User: What chemical problem does this site on TsaE, a tRNA threonylcarbamoyladenosine biosynthesis protein from an Elusimicrobiota bacterium, pose for a 71-residue minibinder?

Target: MKYIATSVEETYKIASEIVKKYVKKYNIVFFLLYGNLGSGKTEFVKGVAEGLGFNKKQIKSPTFVYVTEVFNKKYKLFHIDFYRIEKKFVSDIVHDLLENIDLERKKMVFCFEWADKISYKTKLLLANITHAVIAEIKFKMVSSTERKIVVYEK

Starting binder: DDALRRAIAALRAAAPEVAGFDEADLRRRGLHAGPVPRRSGRRGPRLIRFYVLFPQDPDVRVRYTVYVPLP

Folding the sequences together gives this model.
Amino acid sequence: MKYIATSVEETYKIASEIVKKYVKKYNIVFFLLYGNLGSGKTEFVKGVAEGLGFNKKQIKSPTFVYVTEVFNKKYKLFHIDFYRIEKKFVSDIVHDLLENIDLERKKMVFCFEWADKISYKTKLLLANITHAVIAEIKFKMVSSTERKIVVYEK
Amino acid sequence: DDALRRAIAALRAAAPEVAGFDEADLRRRGLHAGPVPRRSGRRGPRLIRFYVLFPQDPDVRVRYTVYVPLP
């Protein structure tokens, strides 16, 4: 599925609609986000948060913290940024995030920024989780105001 | 020790509400630390997970987590 966003607000709307669709069908949603700095990945995460009933202000500015988790009565939203993490640690971090996933009563949405650092073997782990879906999302800056967003459901 | 210092620095860099806290403040808020399990047969450095939990409003919580390699 291909989208063109001509503003940050359009990115928020697109992301909100996508996550609402997925959480109706699946208990666990993995968004793997690919694209350069400034391509719209973090804005997409803010739109996901809004679609799950969080205020966009509850999603903090870019941080040096590797994982931010926000949760309300219905949802857990994980925002993971591997930008500053060496690839050799990524598998252990992903496994740690999934600990006790079977015990969680809330629907879970994971947004992985810099998902190219996730190994093929680790992606297979995610694909084998019952009641889960993977969406690989590629972001491309077309101009100062225009972003191309392509969603590949796995 | 060094892992704790690095974790506190990273957590303080995370957001304005964390930046104002020193180590004592984070401990009172419930700074948690624990080893990250390795998969059987894996090699490489161990990680320590550090996190702190902040209430945002009556119905919303935020958790900030950092992973620090052991020497």

Advisor: The site combines a strand edge needing backbone hydrogen bonds, hydrophobic side chains needing cover, and acidic groups needing polar partners. The binder lays a strand along target Tyr66 to Phe71 and also meets a helix carrying target Phe89, Asp92 and Asp96. All structures and binding changes here are computed, not measured.

User: Each step makes swaps in the parent, the best binder so far. What is the net effect of Ala14→Arg with Pro37→Phe?

Advisor: A predicted loss in binding. Arg14 trades contact with target Val65 for Pro62 and a hydrogen bond to the Ser61 backbone, while Phe37 finds no steady partner. Binder Tyr64 also loses target Val65, so reduced hydrophobic cover may contribute.

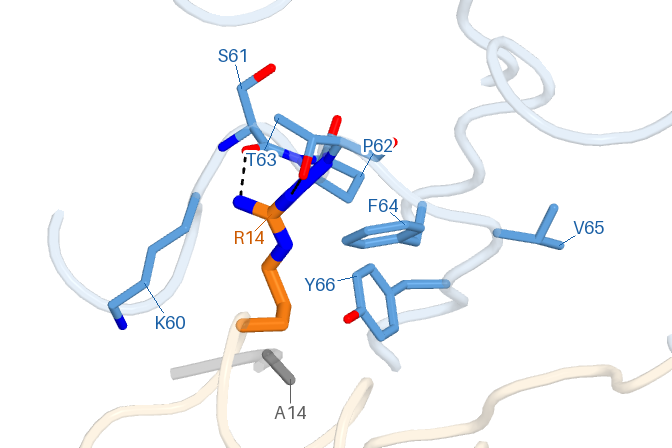
Ala14→Arg beside target Ser61, Pro62 and Val65, with the old side chain gray, the new orange and target residues blue. Only one of the repeated predictions is pictured each time, with dashes for its possible hydrogen bonds; the description keeps to bonds found in a majority of the models.

User: What is expected from Arg63→Glu?

Advisor: Much weaker predicted binding, with no reliable placement of the binder. Arg63, on the pairing strand, forms backbone hydrogen bonding and a salt bridge with target Glu69. Reversing its charge probably turns attraction into repulsion.

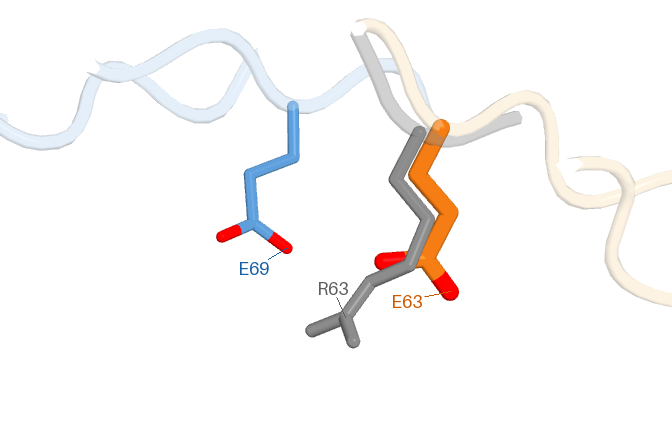
Arg63→Glu near target Glu69.

User: True or false: Gln56→Leu with Thr65→Ile weakens predicted binding.

Advisor: False; it is predicted to bind more tightly and becomes the parent. Leu56 rests against target Gln58, which Gln56 only grazed. Ile65 keeps the backbone bonds to target Tyr66 and Val67 and adds packing against Val67. Isoleucine suits strands and hydrophobic neighbors, but either swap could explain the gain.

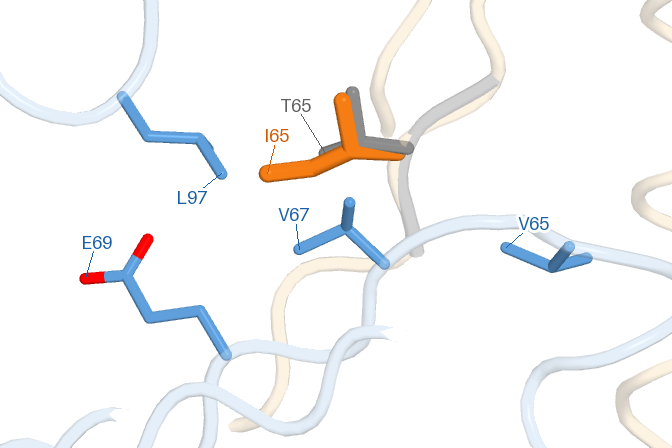
Thr65→Ile among target Val65, Val67 and Leu97.

User: What is the net effect of Val60→Pro with Ile65→Ser?

Advisor: A large predicted loss. Ser65 keeps the backbone bonds but gives up packing on target Val67, and binder Arg49 stops packing on target Asp96. Pro60 adds target Phe71 and Asn72 to its Phe54 contact, but proline may strain the strand.

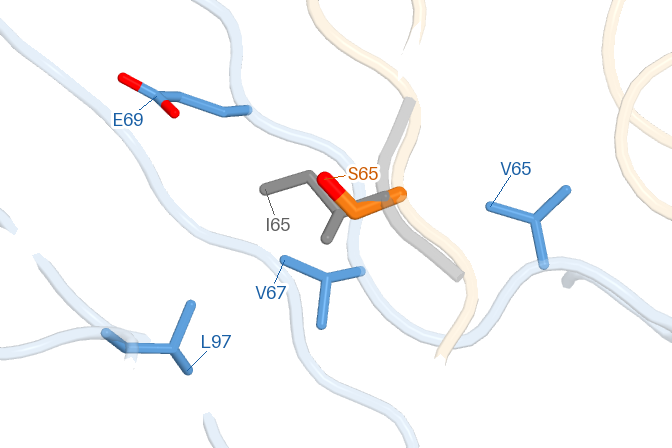
Ile65→Ser near target Val65, Val67 and Leu97.

User: What should Arg39→Lys with Val62→Lys do?

Advisor: It is expected to diminish binding. In the binder's loop, Lys39 retains arginine's contacts with target Asp92 and His95. Lys62 still meets target Val70, adding Thr68 and a bond to the Gln58 backbone. Partly burying its charge may cost more than these contacts return.

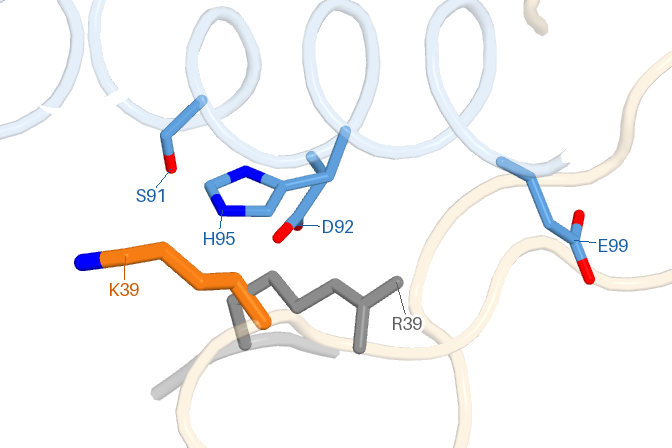
Arg39→Lys beside target Asp92 and His95.

User: True or false: Ala14→Pro with Val36→Pro weakens predicted binding.

Advisor: True, by a wide margin, and the modelled arrangement becomes uncertain. In the parent, Ala14 touches target Phe64 and Val65, and Val36 lies against target Asp92 and Asp96. Proline could disrupt the helix at 14 or constrain the loop at 36.

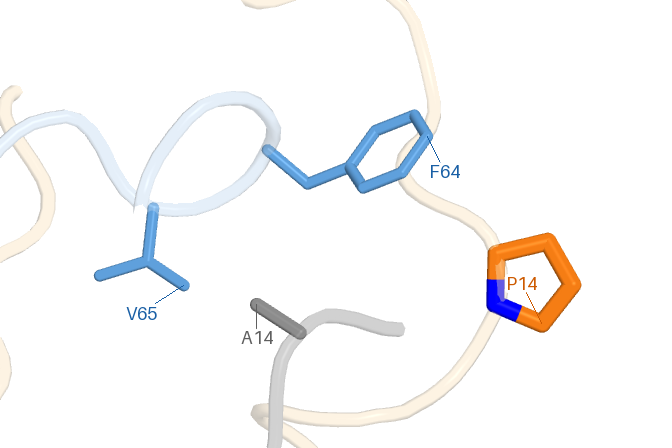
Ala14→Pro, overlaid on the earlier design's pose, near target Phe64 and Val65.

User: What is the net effect of Ala14→Tyr?

Advisor: Essentially none is predicted, so the parent stays. Tyrosine leaves target Phe64, keeps Val65, hydrogen bonds with Lys60 and reaches Ser61, Pro62 and Thr68. There seems to be room for a ring, but little reward.

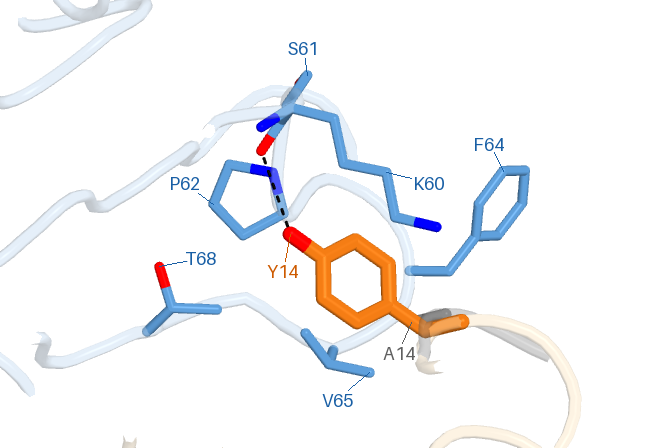
Ala14→Tyr among target Lys60, Pro62, Val65 and Thr68.

User: What is expected from Pro16→Met with Val62→Tyr?

Advisor: It is expected to diminish binding sharply. Met16 loses proline's contact with target Lys60. Tyr62 keeps target Val70, adds Thr68 and hydrogen bonds to Gln58. As with lysine, a longer side chain here accompanies a loss, perhaps through crowding, though neither is tested alone.

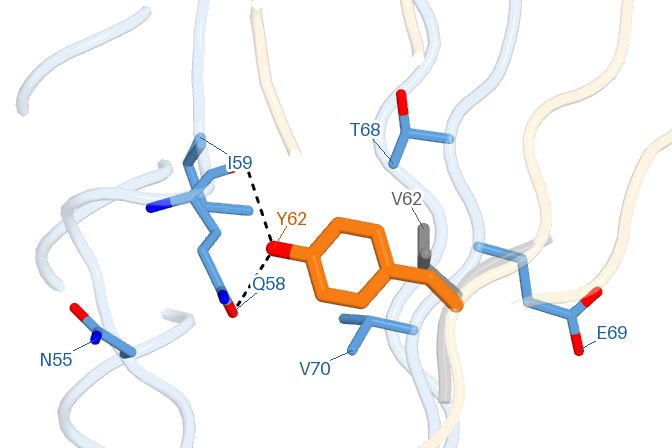
Val62→Tyr near target Gln58, Thr68 and Val70.

User: True or false: Arg39→Tyr with Arg63→Ser weakens predicted binding.

Advisor: True, it is predicted to bind less tightly. Tyr39 spreads onto target Ser91 and Lys121. Ser63 keeps the backbone pairing with target Glu69 but replaces the salt bridge with a hydrogen bond. That lost attraction is a plausible cause, consistent with the glutamate result.

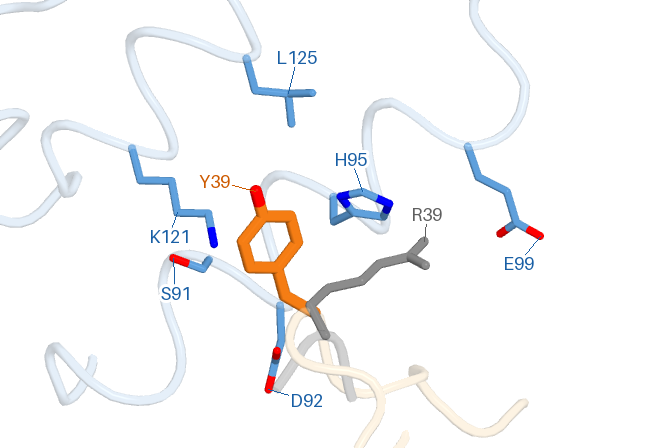
Arg39→Tyr among target Ser91, Asp92, His95 and Lys121.

User: What is the net effect of Ala10→Ser with Pro16→Glu?

Advisor: A predicted loss. Ser10 moves closer to target Phe64, but Glu16 has no lasting contact and binder Ala14 loses target Val65. Both Pro16 replacements forfeit target Lys60, suggesting that proline helps seat this region.

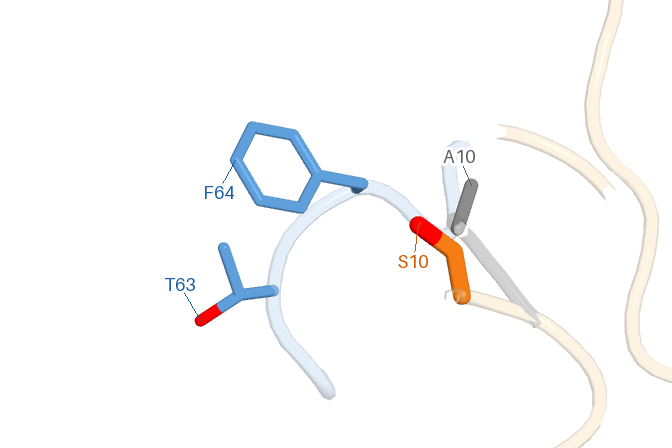
Ala10→Ser beside target Thr63 and Phe64.

User: What should Arg39→Phe do?

Advisor: It is expected to leave binding about the same. Phenylalanine keeps the backbone bond to target Asp92 and the His95 contact, adding Ser91, Lys121 and Leu125. Binder Arg38 gains a salt bridge to target Asp92. The charge at 39 thus appears dispensable.

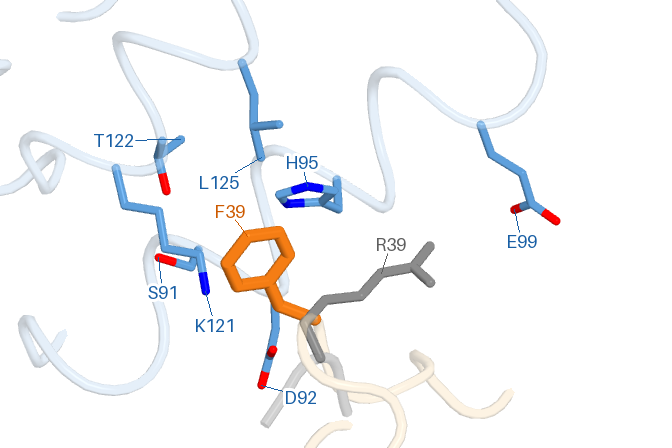
Arg39→Phe among target Asp92, His95, Lys121 and Leu125.

User: True or false: Pro37→Val with Val60→Leu weakens predicted binding.

Advisor: True, and the predicted loss is large. Val37, like proline, only brushes target Asp92. Leu60 keeps target Phe54 and adds Gln58. These contacts do not explain the drop.

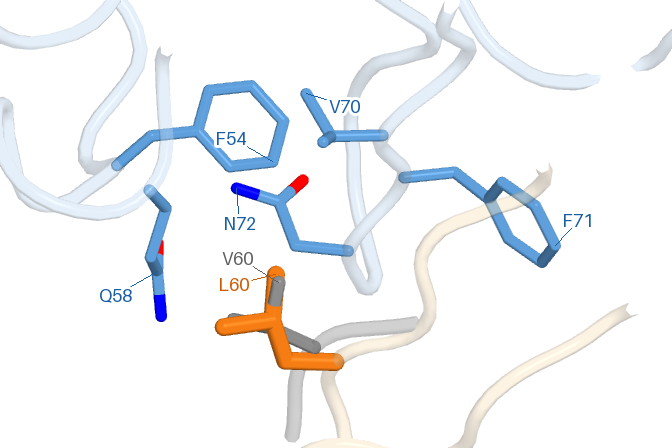
Val60→Leu near target Phe54 and Gln58.

User: What is the net effect of Arg49→His with Val66→Glu?

Advisor: A predicted loss. His49 offers target Asp96 a hydrogen bond in place of arginine's salt bridge and packing. Glu66 touches target Tyr66 instead of Val65, bringing charge to a hydrophobic spot. Either could be costly.

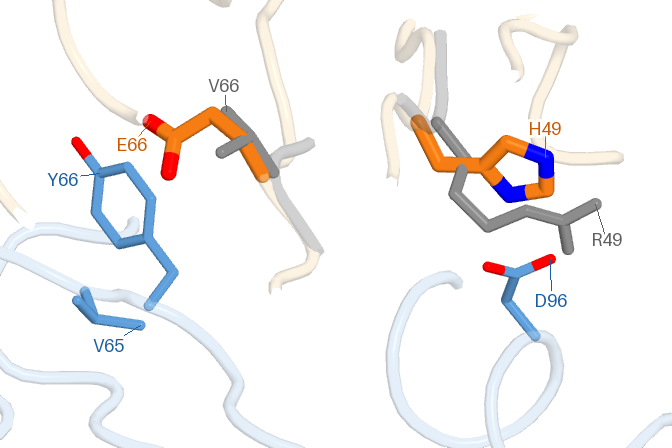
Val66→Glu and Arg49→His with target Val65, Tyr66 and Asp96.

User: What is expected from Arg39→Ala?

Advisor: It is expected to enhance binding and becomes the parent. Alanine keeps the backbone bond to target Asp92 and the His95 contact, and adds Ser91. Every residue tried here makes that bond, so a small side chain may let the loop settle without a bulky group to accommodate.

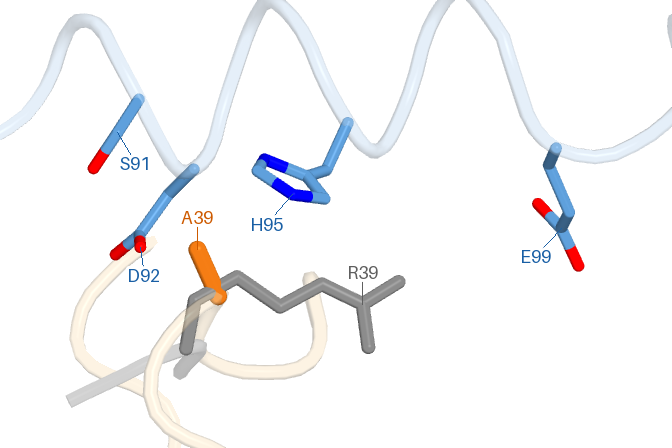
Arg39→Ala beside target Ser91, Asp92 and His95.

User: True or false: Ala14→Asp with Gly44→Arg weakens predicted binding.

Advisor: False; predicted binding is roughly equal, and the parent stays. Where alanine touches target Val65, Asp14 hydrogen bonds to the backbone from Thr63 to Val65. Arg44, like glycine, has no steady partner. Binder Asp57 loses its bond to target Gln58, and binder Val66 leaves target Tyr66, possibly offsetting the gains.

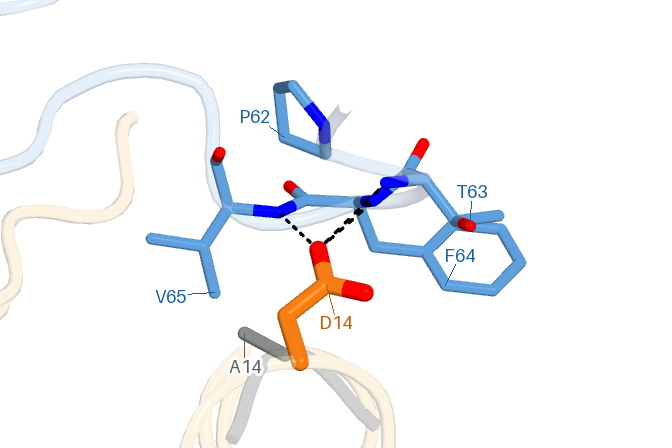
Ala14→Asp against target Pro62, Thr63, Phe64 and Val65.

User: What is the net effect of Leu11→Phe with Arg46→Phe?

Advisor: A predicted loss. Position 11 stays marginal to target Val65. Arg46, in a loop, bonds to the target Lys88 backbone, lies against Phe89 and forms a salt bridge with Asp92. Phe46 does none of this, making it the likelier cause, even though binder Arg38 picks up target Asp92.

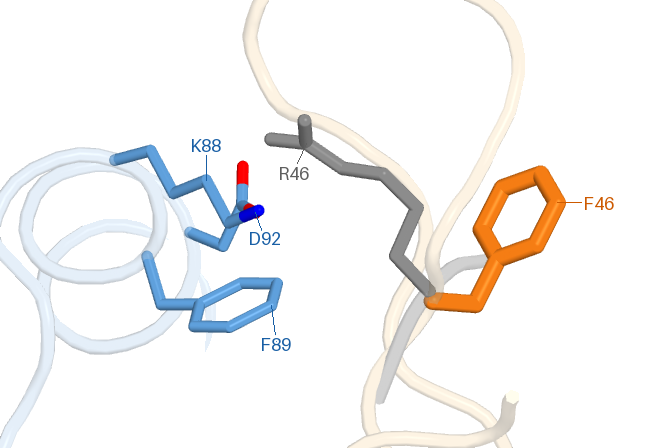
Arg46→Phe near target Lys88, Phe89 and Asp92.

User: What should Asp57→Ser with Asp59→Ser do?

Advisor: It is expected to have little effect, so the parent stays. Ser57 loses the hydrogen bond to target Gln58, and position 59 still only skims target Phe71 to Lys73. Both acids seem peripheral.

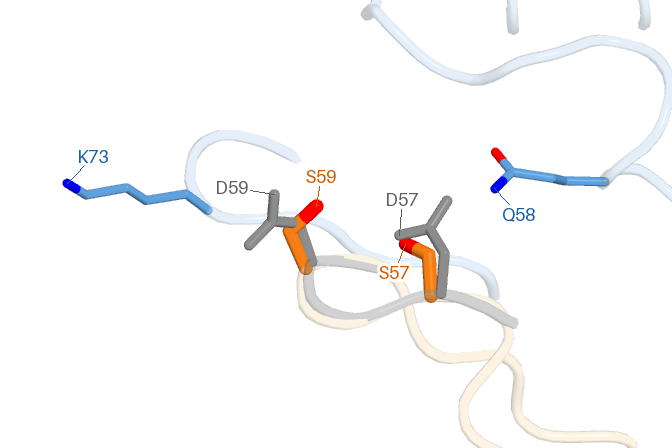
Asp59→Ser and Asp57→Ser near target Gln58 and Lys73.

User: Which design is best overall?

Advisor: The one carrying Gln56→Leu, Thr65→Ile and Arg39→Ala. It is predicted to bind better than the start, with a confidently modelled interface.

Final binder: DDALRRAIAALRAAAPEVAGFDEADLRRRGLHAGPVPRASGRRGPRLIRFYVLFPLDPDVRVRYIVYVPLP

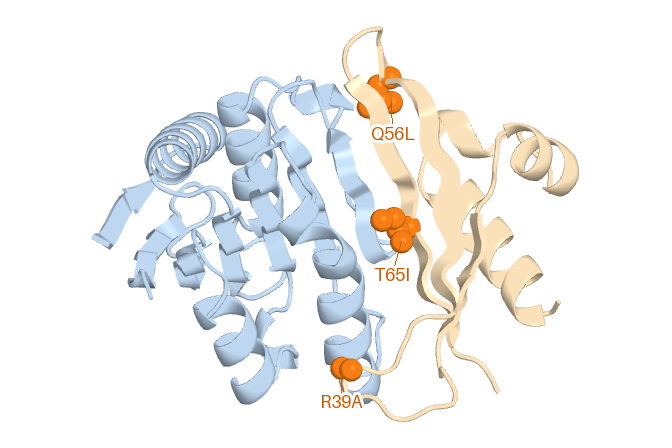
The final complex, with the target pale blue, the binder pale orange and changed side chains as orange spheres.

User: What does this target want from a binder?

Advisor: The predictions favor a strand paired through binder positions 61, 63 and 65, with branched hydrophobic side chains: Val60 on target Phe54, Val62 on target Val70, Ile65 on target Val67 and Val66 on target Val65. Leu56 accompanies the Ile65 gain, while binder Leu47 and Tyr67 cover target Ile93.

They also favor arginine at binder positions 63, 49 and 46, facing target Glu69, Asp96 and Asp92, and a small alanine at 39. Position 14 tolerates tyrosine or aspartate without clear benefit.

The clearest thing to avoid is an acid at 63. Paired swaps also argue, less conclusively, against new prolines, longer side chains at 60 or 62, polar ones at 65 or 66, and replacing Pro16. Extra contacts alone do not ensure better predicted binding.